The target is a DUF222 domain-containing protein from Actinomycetes: MDHDPQITFLRARIAEAEQRARACGPVPWVDTVPCAVHVDPAAIRDNKLAYGHLGYVAGTHRGELGDAYRAHIAHFSPKRMLDEINAKRQIIEHCVETIASLDPGEPADRASITDLTVPLRLLALPDADHPDYREEWRL

The starting binder is a nanobody, numbered sequentially along its chain: QVQLQESGGGLVQPGGSLRLSCAASGFTSGRYTLRWYRQAPGEEREFVAFIIISTGFTNYADSVKGRFTISRDNGKNTLYLQMNSLKPEDTAVYFCVAMDKKKNKSWGQGTQVTVSS

Folding the sequences together gives this model.
Amino acid sequence: MDHDPQITFLRARIAEAEQRARACGPVPWVDTVPCAVHVDPAAIRDNKLAYGHLGYVAGTHRGELGDAYRAHIAHFSPKRMLDEINAKRQIIEHCVETIASLDPGEPADRASITDLTVPLRLLALPDADHPDYREEWRL
Amino acid sequence: QVQLQESGGGLVQPGGSLRLSCAASGFTSGRYTLRWYRQAPGEEREFVAFIIISTGFTNYADSVKGRFTISRDNGKNTLYLQMNSLKPEDTAVYFCVAMDKKKNKSWGQGTQVTVSS
């Protein structure tokens, strides 16, 4: 199971996403200042880390489109991404552990193994452009 | 050595309910799947339900879905099969089965369930 190419692929994509998020500091972002995204001030106090310029992350334009960008960027903070990654990891590991406990020689187990691949195939879809992606995983 | 002891079988009228129990010992949590099989007279053994101890994943034979519920008691290594809306076709000896990581099965002695008007 751990040597299955699909599981290897999923774990690699998750590790890459986790590394990117942790490099930013695993903190929430806020959009409370016009045209800017900042680290949540509470996270600065609690972590005792020096974030440059009171935690400035990015600037956005004025106007409706700029406001939409700002809200979107702030929502998908490193903390948010790590929470989503943790949920994805738990789904993958649940499927892997359950499949490892089944017997492909039992007809009822084969049906369950097939059903348990569906969440794995769905989780792989966002990375379908990756060179290691295999088209047989597509639903 | 895995030991399995079934109980809770008996005679019940159609539409009735029974709860089977299987006391299981001699294995570690997460190393076995626990299963119910049944065998009617003159028939082959038939899969009924399983539960994966480590993840709680369950599945059922189509003939019992929505009527039977498999569960376990984590603290006592006891497997249960709640059987509702029983039909004469459910009449069989019910076996508790443990399957290890090498896919070897250990069978209990069985408990008789008879559904008859």

Every structure and outcome described here is a model's prediction rather than an experimental measurement.

The first step is R31I, in CDR1. Applied to the starting design, it is predicted to be binding-neutral. Neither Arg31 nor the isoleucine that replaces it keeps a steady contact with the target, which probably explains why the lost charge matters so little. Contacts gained elsewhere bring no net advantage, and the starting design remains the parent sequence.

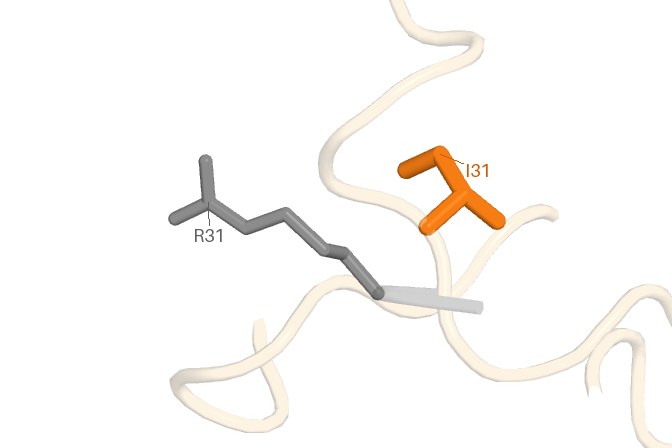
R31I has no target residue near enough to draw; close-ups show the old side chain in gray, the new one in orange and target residues in blue. Throughout, dashed lines are the polar contacts of just the one model drawn; the text counts only contacts that most of the models share.

T55Y, in CDR2, weakens predicted binding. The binder's Thr55 rests against His94, Glu97 and Thr98 on a target helix and hydrogen-bonds to Thr98. The tyrosine variant cannot be placed with confidence, so its contacts are unknown, but a bulky ring plausibly fits poorly where a short polar side chain sits close to the helix. The mutation is dropped.

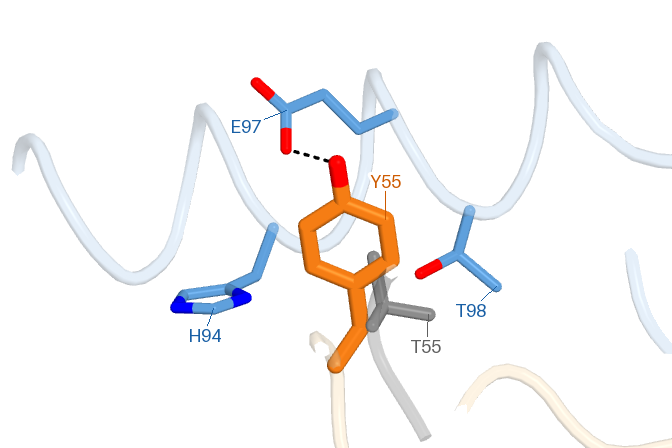
T55Y beside target residues His94, Glu97 and Thr98.

Incorporating I52Y, also in CDR2, is expected to reduce affinity sharply. The binder's Ile52 nestles against the target's Thr98, Ser101 and Leu102. No reliable pose emerges with tyrosine, and a reasonable inference is that this space cannot hold an aromatic ring. The parent sequence is unchanged.

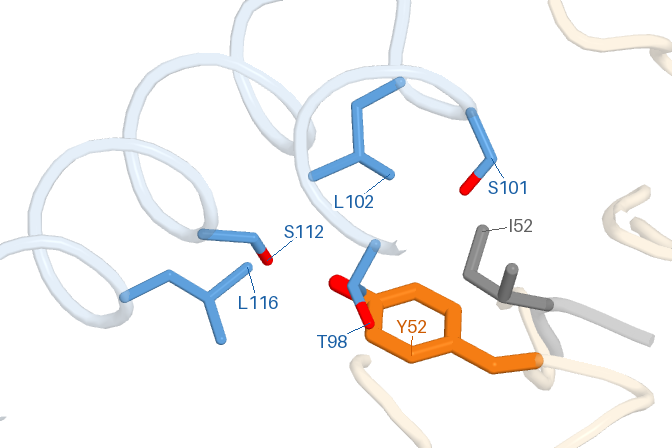
I52Y with target residues Thr98, Ser101, Leu102, Ser112 and Leu116.

In this model, the CDR1 mutation R35D appears to leave the nanobody far worse at binding the target. Arg35 forms a salt bridge with the target's Asp109. The variant's pose is uncertain, but reversing the charge would presumably turn that attraction into repulsion between two carboxylates. Arg35 stays.

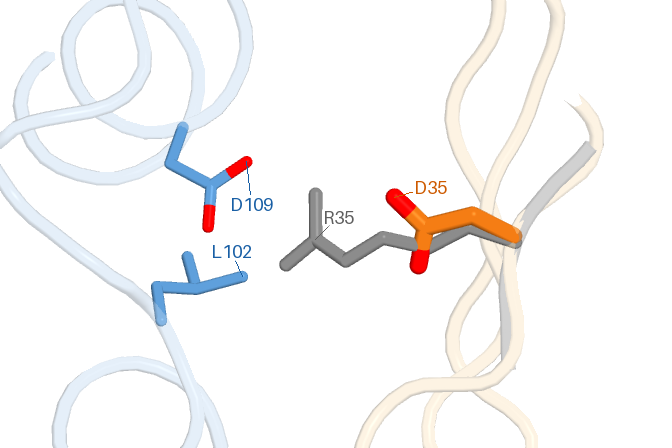
R35D, laid onto the earlier design's pose, with target residues Leu102 and Asp109.

Applied to the parent sequence, F57E in CDR2 is predicted to disfavor binding strongly. The binder's Phe57 lies across the target's Thr98, Ser112 and Leu116, whereas the glutamate variant yields no trustworthy placement. A charged group is costly to remove from water and is probably a poor cover for this partly nonpolar patch. The mutation is discarded.

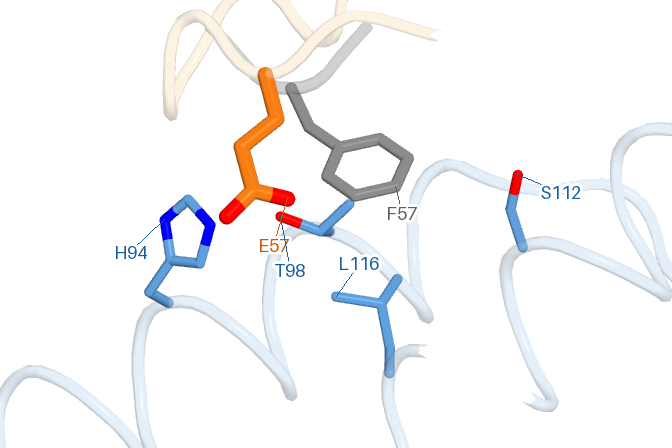
F57E, laid onto the earlier design's pose, with target residues His94, Thr98, Ser112 and Leu116.

At the same position, F57Y improves predicted binding. Tyrosine preserves the ring's contacts with the target's Thr98, Ser112 and Leu116 and adds a hydrogen bond to Ser112. The binder's Ser54 also settles against the target's Glu97. Comparison with glutamate suggests that a polar group helps here provided the ring remains. F57Y joins the parent sequence.

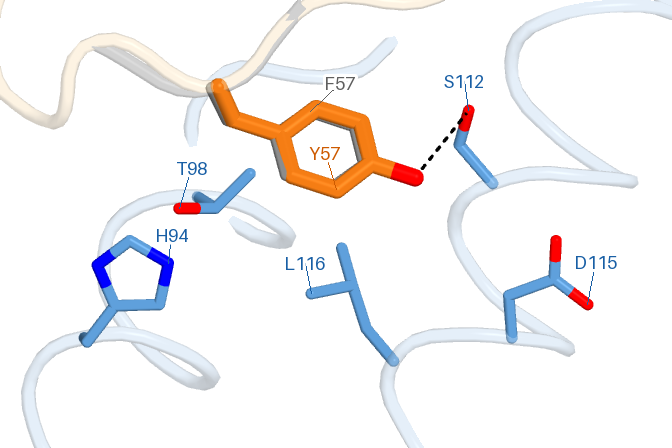
F57Y with target residues His94, Thr98, Ser112, Asp115 and Leu116.

Incorporating K105F, in CDR3, is not expected to alter affinity. Lys105 makes a salt bridge with the target's Glu106, while phenylalanine simply leans against that residue, and the binder's Met99 gains contact with the target's Leu102. The added packing may offset the lost charge pair. The parent sequence keeps its lysine.

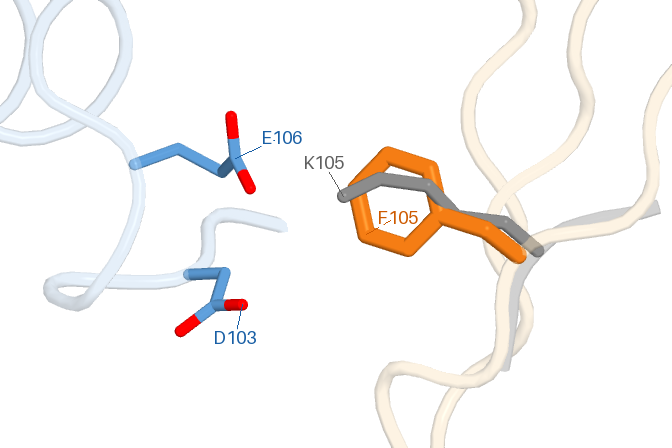
K105F beside target residues Asp103 and Glu106.

In this model, Y32V/S54K, spanning CDR1 and CDR2, appears to leave the nanobody better at binding the target. Tyr32 has no steady target contact, but Val32 touches the target's Ser101. Lys54 turns serine's hydrogen bond with the target's Glu97 into a salt bridge, a natural match for an acidic side chain. In addition, the binder's Thr33 hydrogen-bonds to the Ser101 backbone, and its Lys105 pairs with the target's Asp103. The step cannot separate the contributions of the two mutations, and both are carried forward.

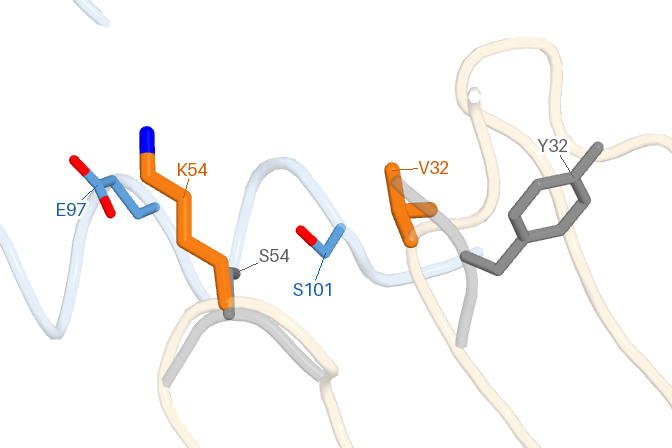
Y32V/S54K with target residues Glu97 and Ser101.

Applied to the new parent sequence, T33Y in CDR1 is predicted to disfavor binding. Tyrosine lies against the target's Ser101 but lacks threonine's hydrogen bond to that residue's backbone, and the binder's Phe50 loses contact with the target's Asp109. The larger side chain may disturb the fit around it. Thr33 is retained.

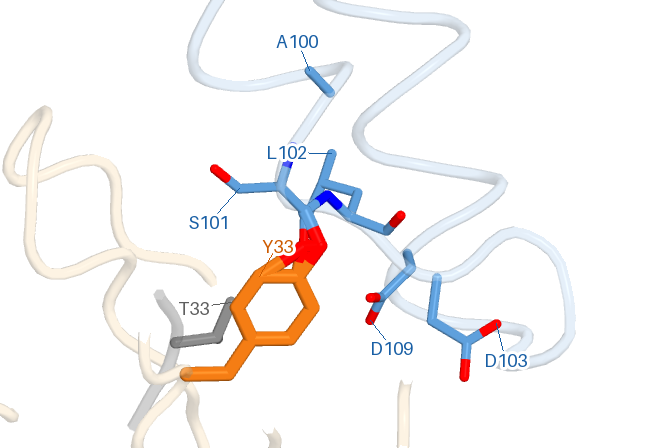
T33Y with target residues Ala100, Ser101, Leu102, Asp103 and Asp109.

I52V, in CDR2, improves computed binding. In the parent sequence, Ile52 touches the target's Ser101 and Leu102, while valine touches Thr98 and Ser101. The binder's Thr33 exchanges its hydrogen bond to the Ser101 backbone for simple packing. These contacts do not clearly explain the gain, although, taken with I52Y, it suggests a tight space that suits a compact branched side chain. I52V enters the parent sequence.

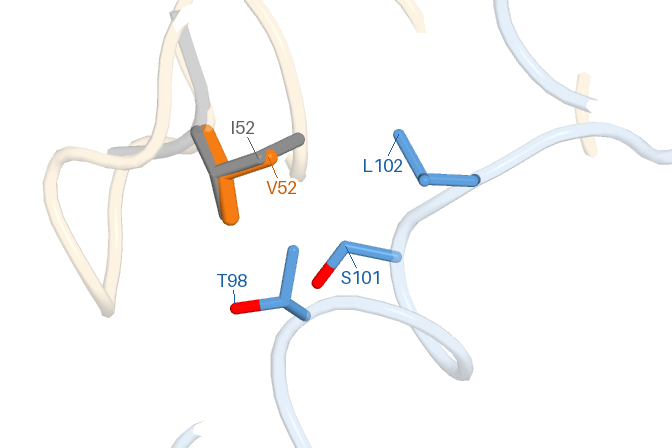
I52V with target residues Thr98, Ser101 and Leu102.

Incorporating K105Y, in CDR3, is predicted to leave affinity about the same. Lysine's salt bridges with the target's Asp103 and Glu106 give way to a hydrogen bond from tyrosine to Asp103. The binder's Thr33 and Lys103 also lose their packing against the target's Ser101 and Leu102, respectively. As with K105F, the result implies that a charge at position 105 is dispensable. The mutation is not adopted.

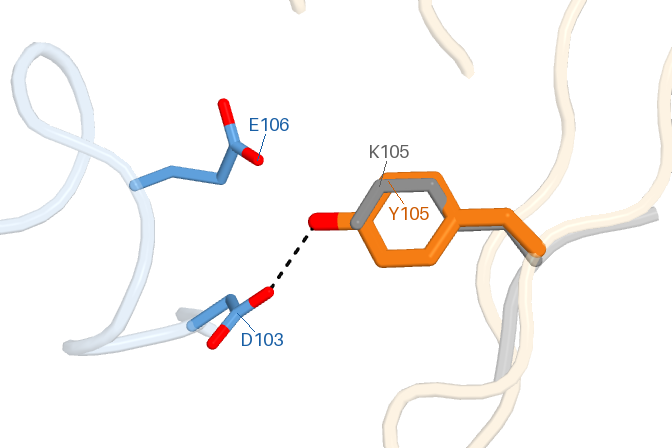
K105Y beside target residues Asp103 and Glu106.

In this model, T33H/T55K, in CDR1 and CDR2, appears to leave the nanobody much worse at binding the target. His33 touches the target's Ser101, as threonine does. Lys55 reaches the target's His94 and forms a salt bridge with Glu97, but gives up threonine's packing and hydrogen bond with Thr98. Meanwhile, the binder's Lys54 loses its own bridge to Glu97, and its Val52 parts from Thr98 and Ser101. The new charge pair thus seems only to replace an existing one while nearby packing suffers. Neither mutation can be blamed alone, and both are dropped.

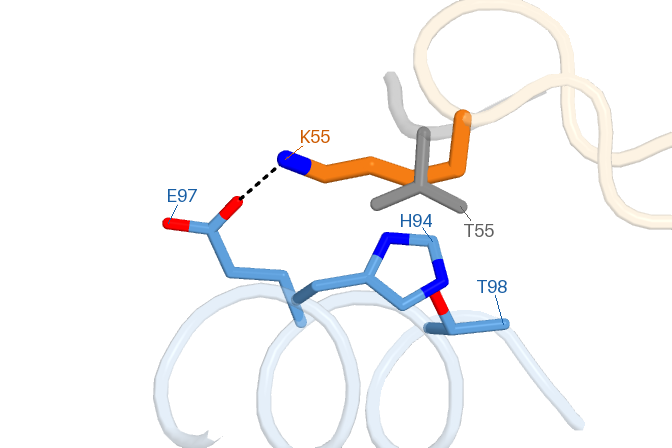
T55K with target residues His94, Glu97 and Thr98.

Applied to the parent sequence, V52P in CDR2 is predicted to disfavor binding. Valine sits against the target's Thr98 and Ser101, whereas proline only grazes these and Leu102. Other contacts shift as well: the binder's Arg31 gains a salt bridge to the target's Glu97, while its Val32 and Lys105 lose hold of the target's Ser101 and Asp103, respectively. Proline may fill the space poorly or constrain the loop, so small size alone seems insufficient. Val52 stays.

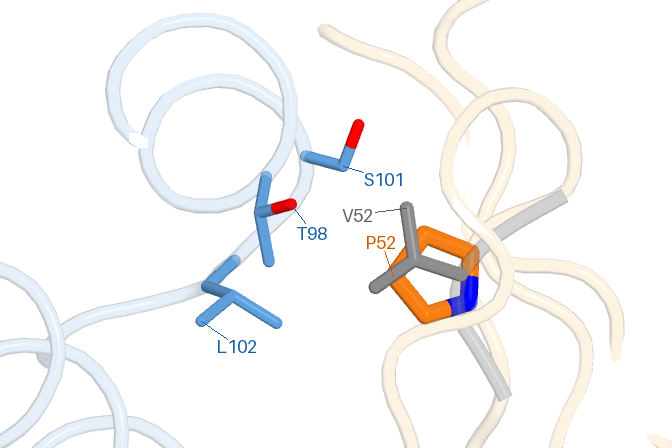
V52P with target residues Thr98, Ser101 and Leu102.

V32S, in CDR1, has no appreciable effect on predicted binding. Serine maintains valine's contact with the target's Ser101 and adds a hydrogen bond to its backbone, while the binder's Lys105 loses its bridge to the target's Asp103. The gain and loss may cancel, and the parent sequence keeps Val32.

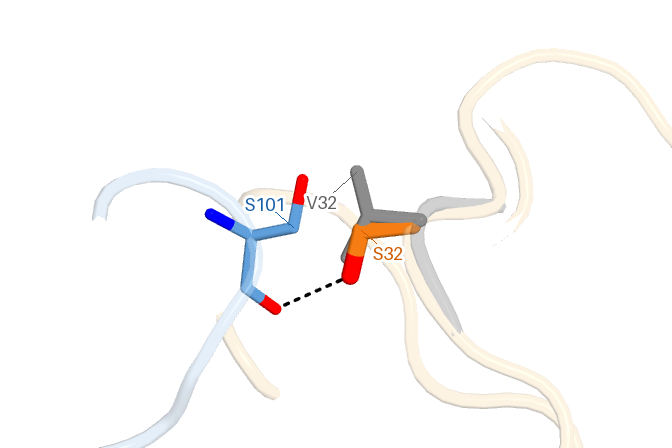
V32S beside target residue Ser101.

Incorporating R35K, in CDR1, is not expected to change affinity. Lysine preserves the salt bridge with the target's Asp109, while contacts elsewhere rearrange with no net benefit. Set against R35D, this step suggests that positive charge matters more here than the particular shape of arginine. The parent sequence is unchanged.

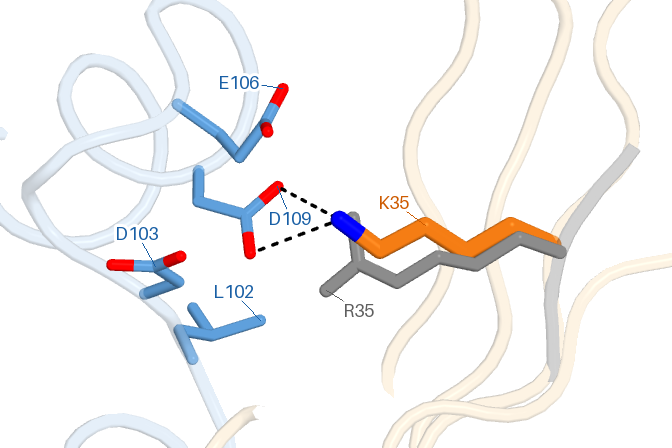
R35K with target residues Leu102, Asp103, Glu106 and Asp109.

The best design overall carries Y32V/I52V/S54K/F57Y, has a confidently modelled interface, and is predicted to bind far better than the starting nanobody: QVQLQESGGGLVQPGGSLRLSCAASGFTSGRVTLRWYRQAPGEEREFVAFIVIKTGYTNYADSVKGRFTISRDNGKNTLYLQMNSLKPEDTAVYFCVAMDKKKNKSWGQGTQVTVSS

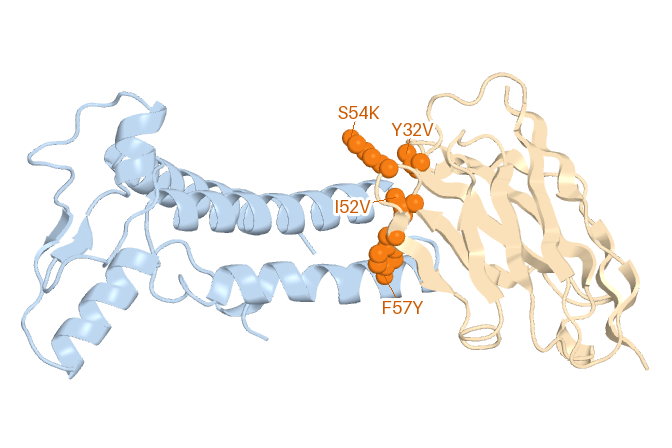
The whole final complex, with the target in pale blue, the binder in pale orange and the side chains that differ from the start as orange spheres.

The predictions favor a binder whose CDR2 fits closely against the target's helices. This calls for a compact branched residue at binder position 52, with valine the best of those tried, and threonine at 55 to hydrogen-bond with the target's Thr98. Position 57 is best served by an aromatic ring over the target's Thr98, Ser112 and Leu116, preferably tyrosine, which also hydrogen-bonds to Ser112.

They also favor arginine or lysine at binder position 35, opposite the target's Asp109. Lysine at 54, facing the target's Glu97, is favored in combination with valine at 32, where serine does about as well. Positions 31 and 105 tolerate the substitutions tried. The binder's Tyr37, Phe47, Phe50, Asn59, Met99 and Lys103 complete the modelled interface, although their preferences are untested.

The changes predicted to be worth avoiding are acidic residues at binder positions 35 and 57, a ring as bulky as tyrosine at 33, 52 or 55, proline at 52, and the pairing of histidine at 33 with lysine at 55.